# Designing a nanobody against FabZ

The target is 3-hydroxyacyl-ACP dehydratase FabZ from Alphaproteobacteria.

Target sequence: MIDIKGIEAVIPHRGDMRMVDEIREYTETSGVGIKYVRPDEFWCAGHFPGNPIMPGVLQIEALAQTACFIVFKQLGTTGKDTLGYFTTMERIKFSHMVKPGDTLELHVEVIAKKMTMYKFRGIALVGGKKVSEATFTAIMN

Starting nanobody, numbered sequentially: DVQLQESGGGLVQAGGSLRLSCAASGSIDDFMVLGWWRQAPGKEREFVARIVKDLTPALADSVKGRFTISIDSAENTLALQMNRLKPEDTAVYYCFASRDREYWGQGTQVTVSS

A model of the two together, with the target as the first chain:
Amino acid sequence: MIDIKGIEAVIPHRGDMRMVDEIREYTETSGVGIKYVRPDEFWCAGHFPGNPIMPGVLQIEALAQTACFIVFKQLGTTGKDTLGYFTTMERIKFSHMVKPGDTLELHVEVIAKKMTMYKFRGIALVGGKKVSEATFTAIMN
Amino acid sequence: DVQLQESGGGLVQAGGSLRLSCAASGSIDDFMVLGWWRQAPGKEREFVARIVKDLTPALADSVKGRFTISIDSAENTLALQMNRLKPEDTAVYYCFASRDREYWGQGTQVTVSS
């Protein structure tokens, strides 16, 4: 298990934009990140007042940060030398609401790569149920 | 409440094979995540293999190419086929499942002698 310090040693995301609290395990092509959804997340007050629900796009961001960690470890690089950024997203589905107190399990796998371009499949779970999913492509250079 | 029970452990010589099974008291097809973890004496429990629905099965780099994880829906079991076993594979192997919470089996001993 890799904690916040270990994550920030690899990927450049900081503060409110870091969406992964732990890496539970990873391989060369897959991994599992953990996000503890807090009552004091920056989006809680505005999304929605009196009814905090985690924006779906931040769940996809969390999947992408988990994927970024895996690829940077595989390449032996960090956010000091390499940036990852989205090029495409497809097959996006939000199946259940995510709320403060939930633990988000972020499952990602590399399904294709060519040079600096990587394609991933990501699935987010809460309590063993799929809450969101996406296929996304990023450039890592 | 789900109960998991491992079987198929034992003593085997290096280079040999074993097949572990994990029986579930509920339907194994209801779990999004199923897997195997192991713990050698004096070491932390480590990941071996997992199946997540709609994803490709994942295997730890140390067992990739030697181990295969599978589900037998007809028998309602999770299996781990372990080939070309090495002494460093010696551990207690735990079945893992996640649905409404995490479920762990009690473990089965695998001992690989040189």

All structures and binding outcomes here come from a predictive model, not from measurements.

## CDR2 and its edge

Q: What does the binder substitution L59->R do to the starting design?

A: The modelled interface is essentially unchanged, so the starting design remains the current lead. Leucine and arginine alike only graze target T27.

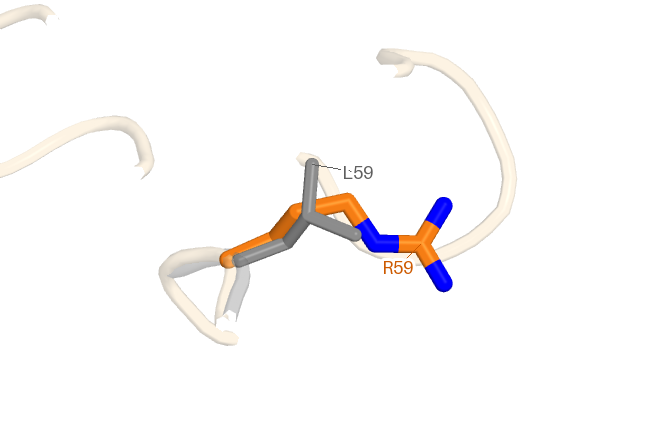
L59->R, with the old side chain gray and the new one orange; target residues, blue in close-ups, are too distant to appear here. These views use one predicted model apiece and draw its polar contacts as dashes; the discussion ignores those that don't recur across predictions.

Q: How does the design fare with L55->I?

A: It is expected to be a much weaker binder and is set aside. Binder L55 rests against target E109, R121 and I123, whereas the variant has no reliable placement. Isoleucine branches closer to the backbone, which may fit this surface poorly.

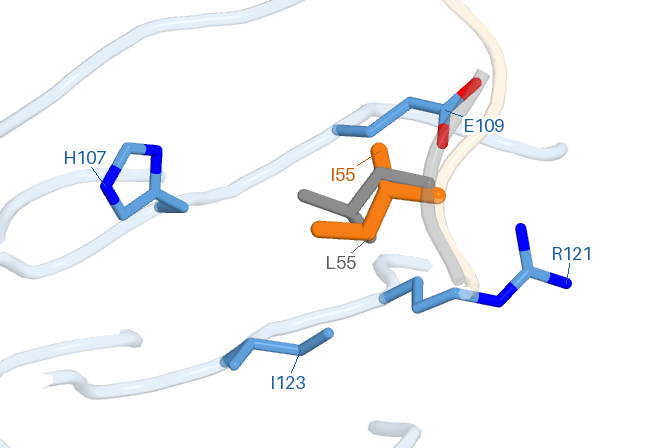
L55->I beside target H107, E109, R121 and I123.

Q: What happens with L59->Q?

A: The modelled interface improves, making this the current lead. Glutamine brushes target T27 just as leucine does, and binder R50 stops packing against target E25. These contacts do not explain the gain.

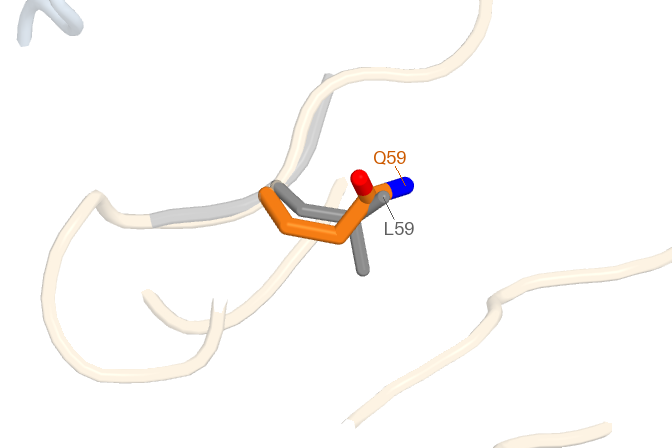
L59->Q, with no target residue near enough to draw.

## CDR2 and CDR3 across the target's strands

Q: What follows from A58->V/R99->F/E102->M?

A: The modelled interface deteriorates sharply, and the step is dropped. In the current lead, binder A58 skims target S30, binder R99 shares a backbone hydrogen bond with target G128, and binder E102 forms a salt bridge with target R24. The variant cannot be placed with confidence. Trading charged side chains for hydrophobic ones may hurt here, but no substitution is isolated.

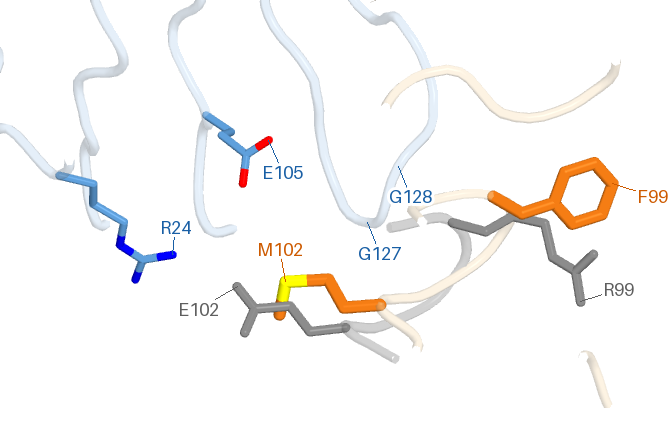
R99->F/E102->M near target R24, E105, G127 and G128.

Q: How does L55->M/R99->K/D100->E compare?

A: It is expected to be a stronger binder and becomes the current lead. Methionine keeps leucine's contacts with target E109, R121 and I123 and also reaches H107 and V108, perhaps because its flexible chain can lie along the strands. Binder positions 99 and 100 lose their backbone hydrogen bonds to target G128 and G127, respectively.

Elsewhere, binder V33 and R50 gain packing against target H107 and E25, respectively, and binder D54 gains a backbone hydrogen bond with target R121. The credit belongs to the combination.

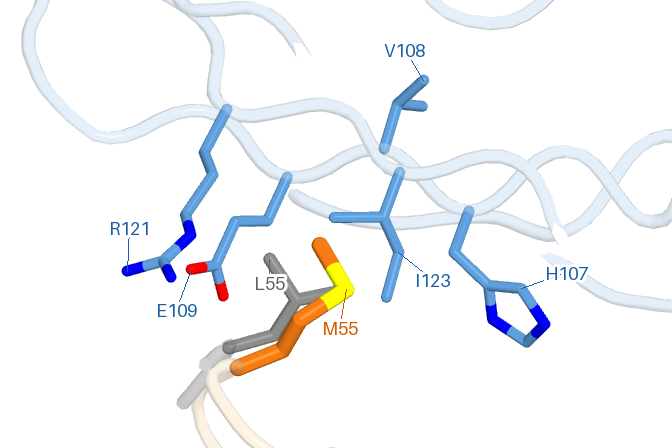
L55->M against target H107, V108, E109, R121 and I123.

Q: What is the effect of S98->P in CDR3?

A: The modelled interface improves, and proline is carried forward. Serine's hydrogen bond to target E105 gives way to packing against the same residue. Binder V52 also loses its packing with target H107, and binder E102 its salt bridge with target R24. Proline's ring restricts the backbone and may steady the loop enough to outweigh those losses.

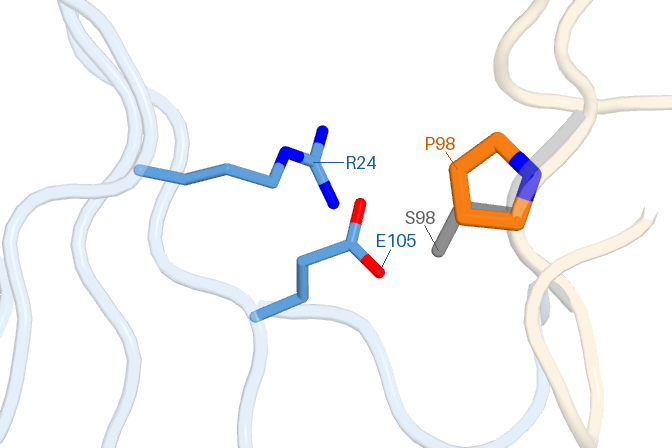
S98->P next to target R24 and E105.

Q: Where does R50->P/D54->M/F96->W take the design?

A: The variant is expected to be a far weaker binder and is discarded. In the current lead, binder R50 packs against target E25 and V32, pairs with E25's charge and hydrogen-bonds to target S30. Binder D54 forms a salt bridge with target K130, and binder F96 leans on target R24. No dependable pose emerges for the variant, possibly because proline and methionine cannot supply those charge pairs.

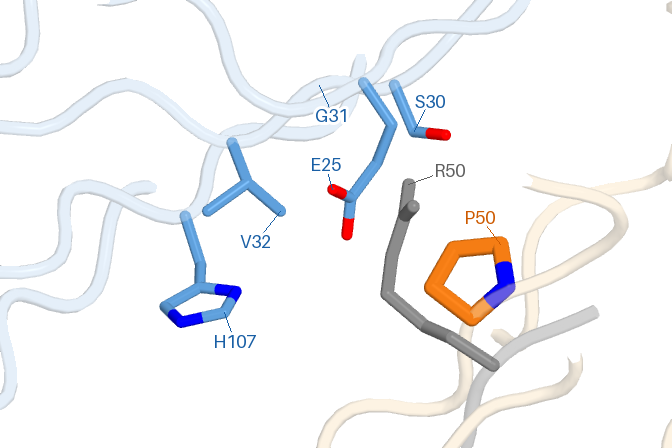
R50->P among target E25, S30, V32 and H107.

Q: What about D54->E/K99->H/E100->Q?

A: This design is expected to be a stronger binder and takes over as the current lead. Binder E54 keeps the salt bridge to target K130 and adds one to R121, despite lying near the negatively charged target E133. Binder positions 99 and 100 still only skim the target's G127–G128 loop. Glutamate's extra reach is a plausible cause, though it is not tested alone.

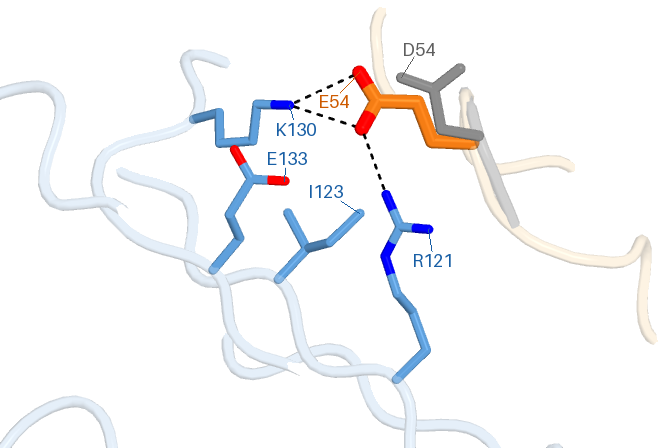
D54->E with target R121, I123, K130 and E133.

Q: How does the interface respond to T56->V/P98->G/Q100->R?

A: The modelled interface deteriorates greatly, so the current lead stands. Valine keeps the backbone hydrogen bond to target E109 but lacks threonine's hydrogen-bonding hydroxyl. Glycine gives up proline's packing, which in the current lead covers target R24 and E105, while binder position 100 stays marginal.

Binder V33 and F96 also lose their packing, and binder E102 regains its salt bridge with target R24 but approaches the like charge of target E105. The missing hydroxyl and a looser CDR3 could each contribute.

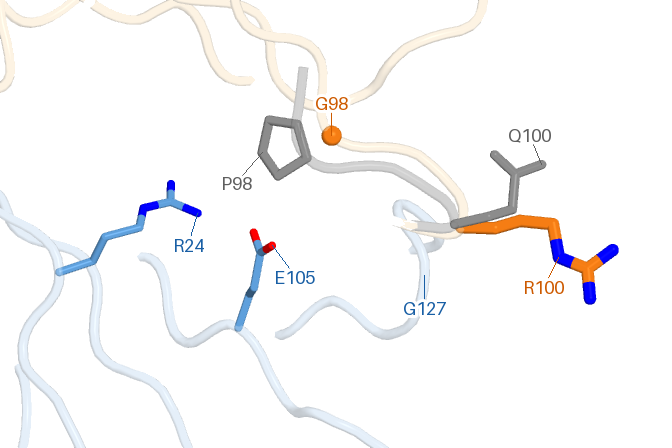
P98->G/Q100->R near target R24, E105 and G127.

## The surface around target E25 and T27

Q: What does R50->F do on its own?

A: A much weaker binder is expected, and arginine stays. The model finds no convincing pose for the variant. An aromatic ring offers bulk but cannot replace the salt bridge to target E25 or the hydrogen bond to target S30, suggesting that this spot needs polar chemistry.

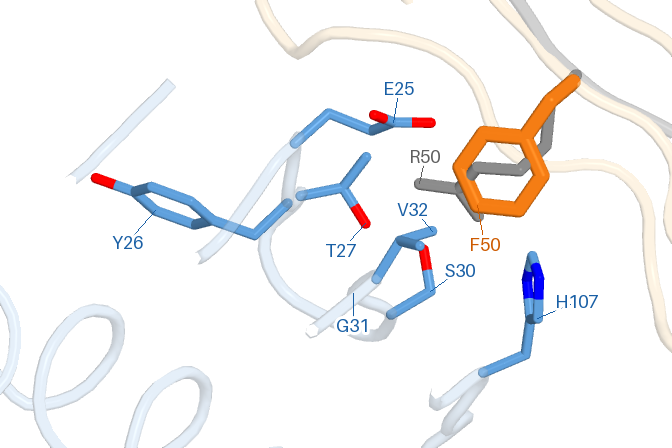
R50->F facing target E25, T27, S30 and V32.

Q: What comes of R50->P/E54->R/F96->L?

A: The modelled interface deteriorates severely, and the step is rejected. The variant's placement is uncertain. Proline removes the binder's charged partner for target E25, arginine brings positive charge to a position that faces target R121 and K130, and leucine replaces the ring against target R24. Any of these could be costly.

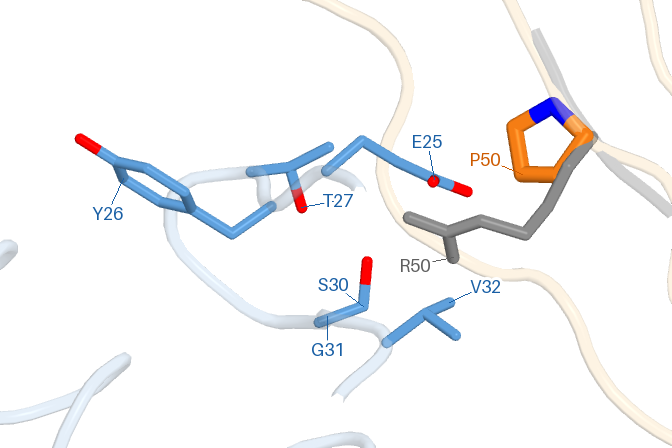
R50->P, laid onto the earlier design's pose, near target E25, S30 and V32.

Q: How does Q59->N fare?

A: Predicted binding is about the same, so the current lead keeps glutamine. The shorter amide makes similarly glancing contact with target T27.

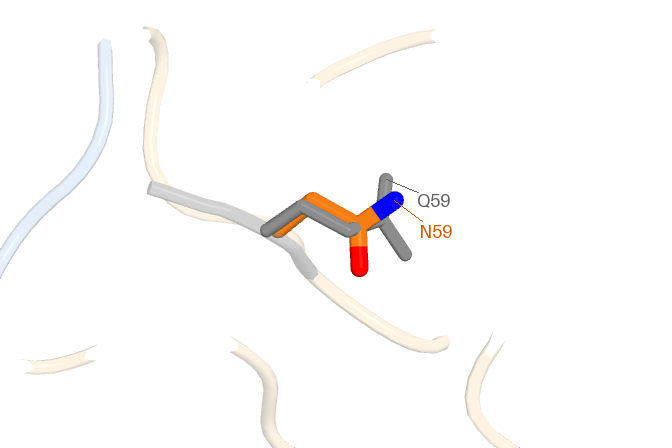
Q59->N, with no target residue close enough to show.

Q: What results from R50->K/E54->D/A58->P?

A: This variant is expected to be a far weaker binder and is not kept. Lysine retains the salt bridge to target E25 but loses arginine's packing and its hydrogen bond to target S30. Aspartate reaches target K130 but not R121, and proline merely brushes target S30. Binder W37 and F96 stop packing against target R24, although binder E102 pairs with it again. Preserving the charges is apparently not enough.

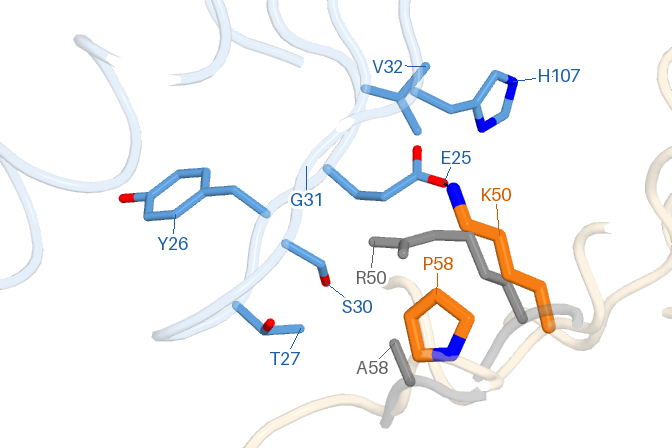
R50->K/A58->P beside target E25, T27, S30 and V32.

Q: And R50->K alone?

A: The modelled interface deteriorates steeply, leaving the current lead in place. Lysine again pairs with target E25 while losing the packing against target E25 and V32 and the hydrogen bond to S30. New packing between binder M32 and target G128 does not compensate. This isolated substitution suggests that arginine's flat, hydrogen-bonding guanidinium group matters beyond its charge.

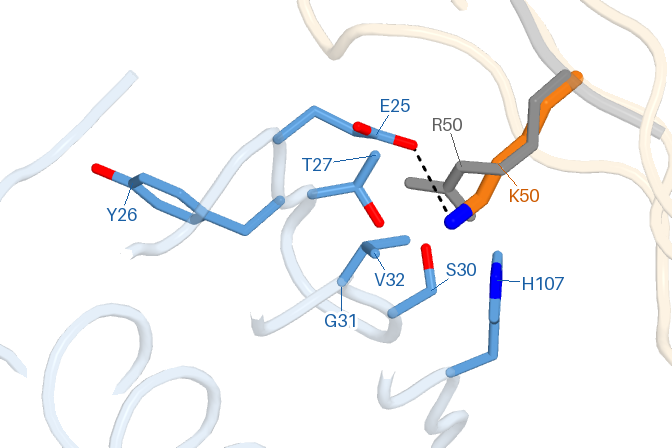
R50->K opposite target E25, S30, V32 and H107.

## Around target R24 and E105

Q: What does P98->W bring?

A: The design is expected to be a much weaker binder, so proline remains. Tryptophan packs against target E105 but, for all its size, loses target R24. It also lacks proline's backbone constraint, which may matter more here than added bulk.

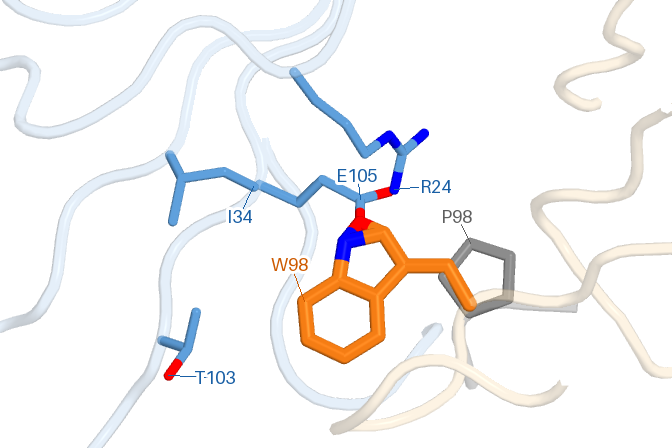
P98->W with target R24, I34, T103 and E105.

Q: How does R50->V/V52->S/F96->Y turn out?

A: The modelled interface deteriorates heavily, and the step is dropped. The nanobody adopts a different pose, in which valine only grazes target E105 and L125, and arginine's contacts are gone. Serine packs against and hydrogen-bonds to target H107. Binder position 96 leaves target R24, its tyrosine lying against target K129 and hydrogen-bonding to the K130 backbone. These new contacts apparently cannot replace the old arrangement.

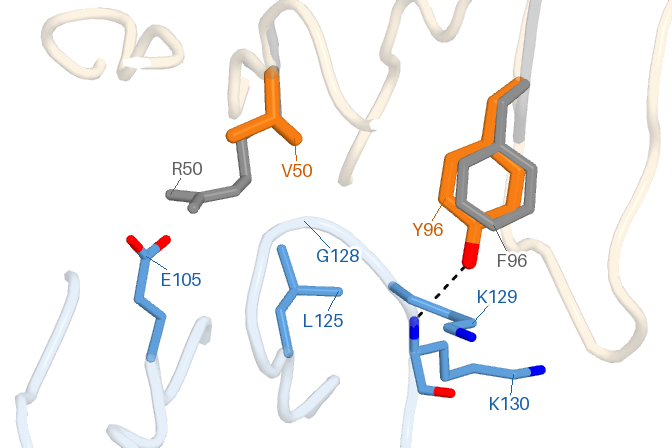
R50->V/F96->Y, with the old binder laid onto the new pose, near target E105, L125, K129 and K130.

## The whole interface

The best design comes from the eighth step and carries D54->E/L55->M/L59->Q/S98->P/R99->H/D100->Q relative to the start. It is expected to be a far stronger binder than the starting nanobody, and its interface is modelled with confidence.

Final sequence: DVQLQESGGGLVQAGGSLRLSCAASGSIDDFMVLGWWRQAPGKEREFVARIVKEMTPAQADSVKGRFTISIDSAENTLALQMNRLKPEDTAVYYCFAPHQREYWGQGTQVTVSS

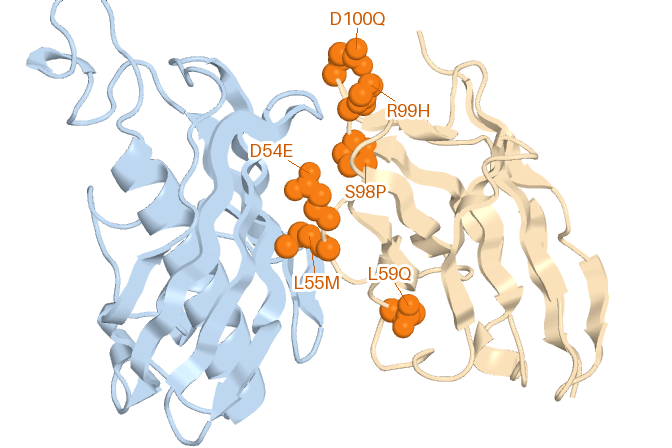
The final complex, with the target pale blue, the binder pale orange and side chains that differ from the start as orange spheres.

The predictions most clearly favor arginine at binder position 50, engaging target E25, S30 and V32. Elsewhere in CDR2, they favor glutamate at 54 to span target R121 and K130, methionine at 55 to lie along the strands, and threonine at 56 to hydrogen-bond with target E109, although these preferences rest on combined substitutions.

In CDR3, they favor proline at 98 against target R24 and E105. The binder's aromatic W37, F47 and F96 cover target R24 and E25, while its M32 and V33 add hydrophobic packing; none is tested alone. Binder positions 59, 99 and 100 make little contact, though a neutral amide is favored at 59.

The predictions argue against replacing binder R50, even with lysine, and against isoleucine at 55 or tryptophan at 98. More tentatively, they disfavor exchanging charged or hydrogen-bonding contact residues for hydrophobic ones.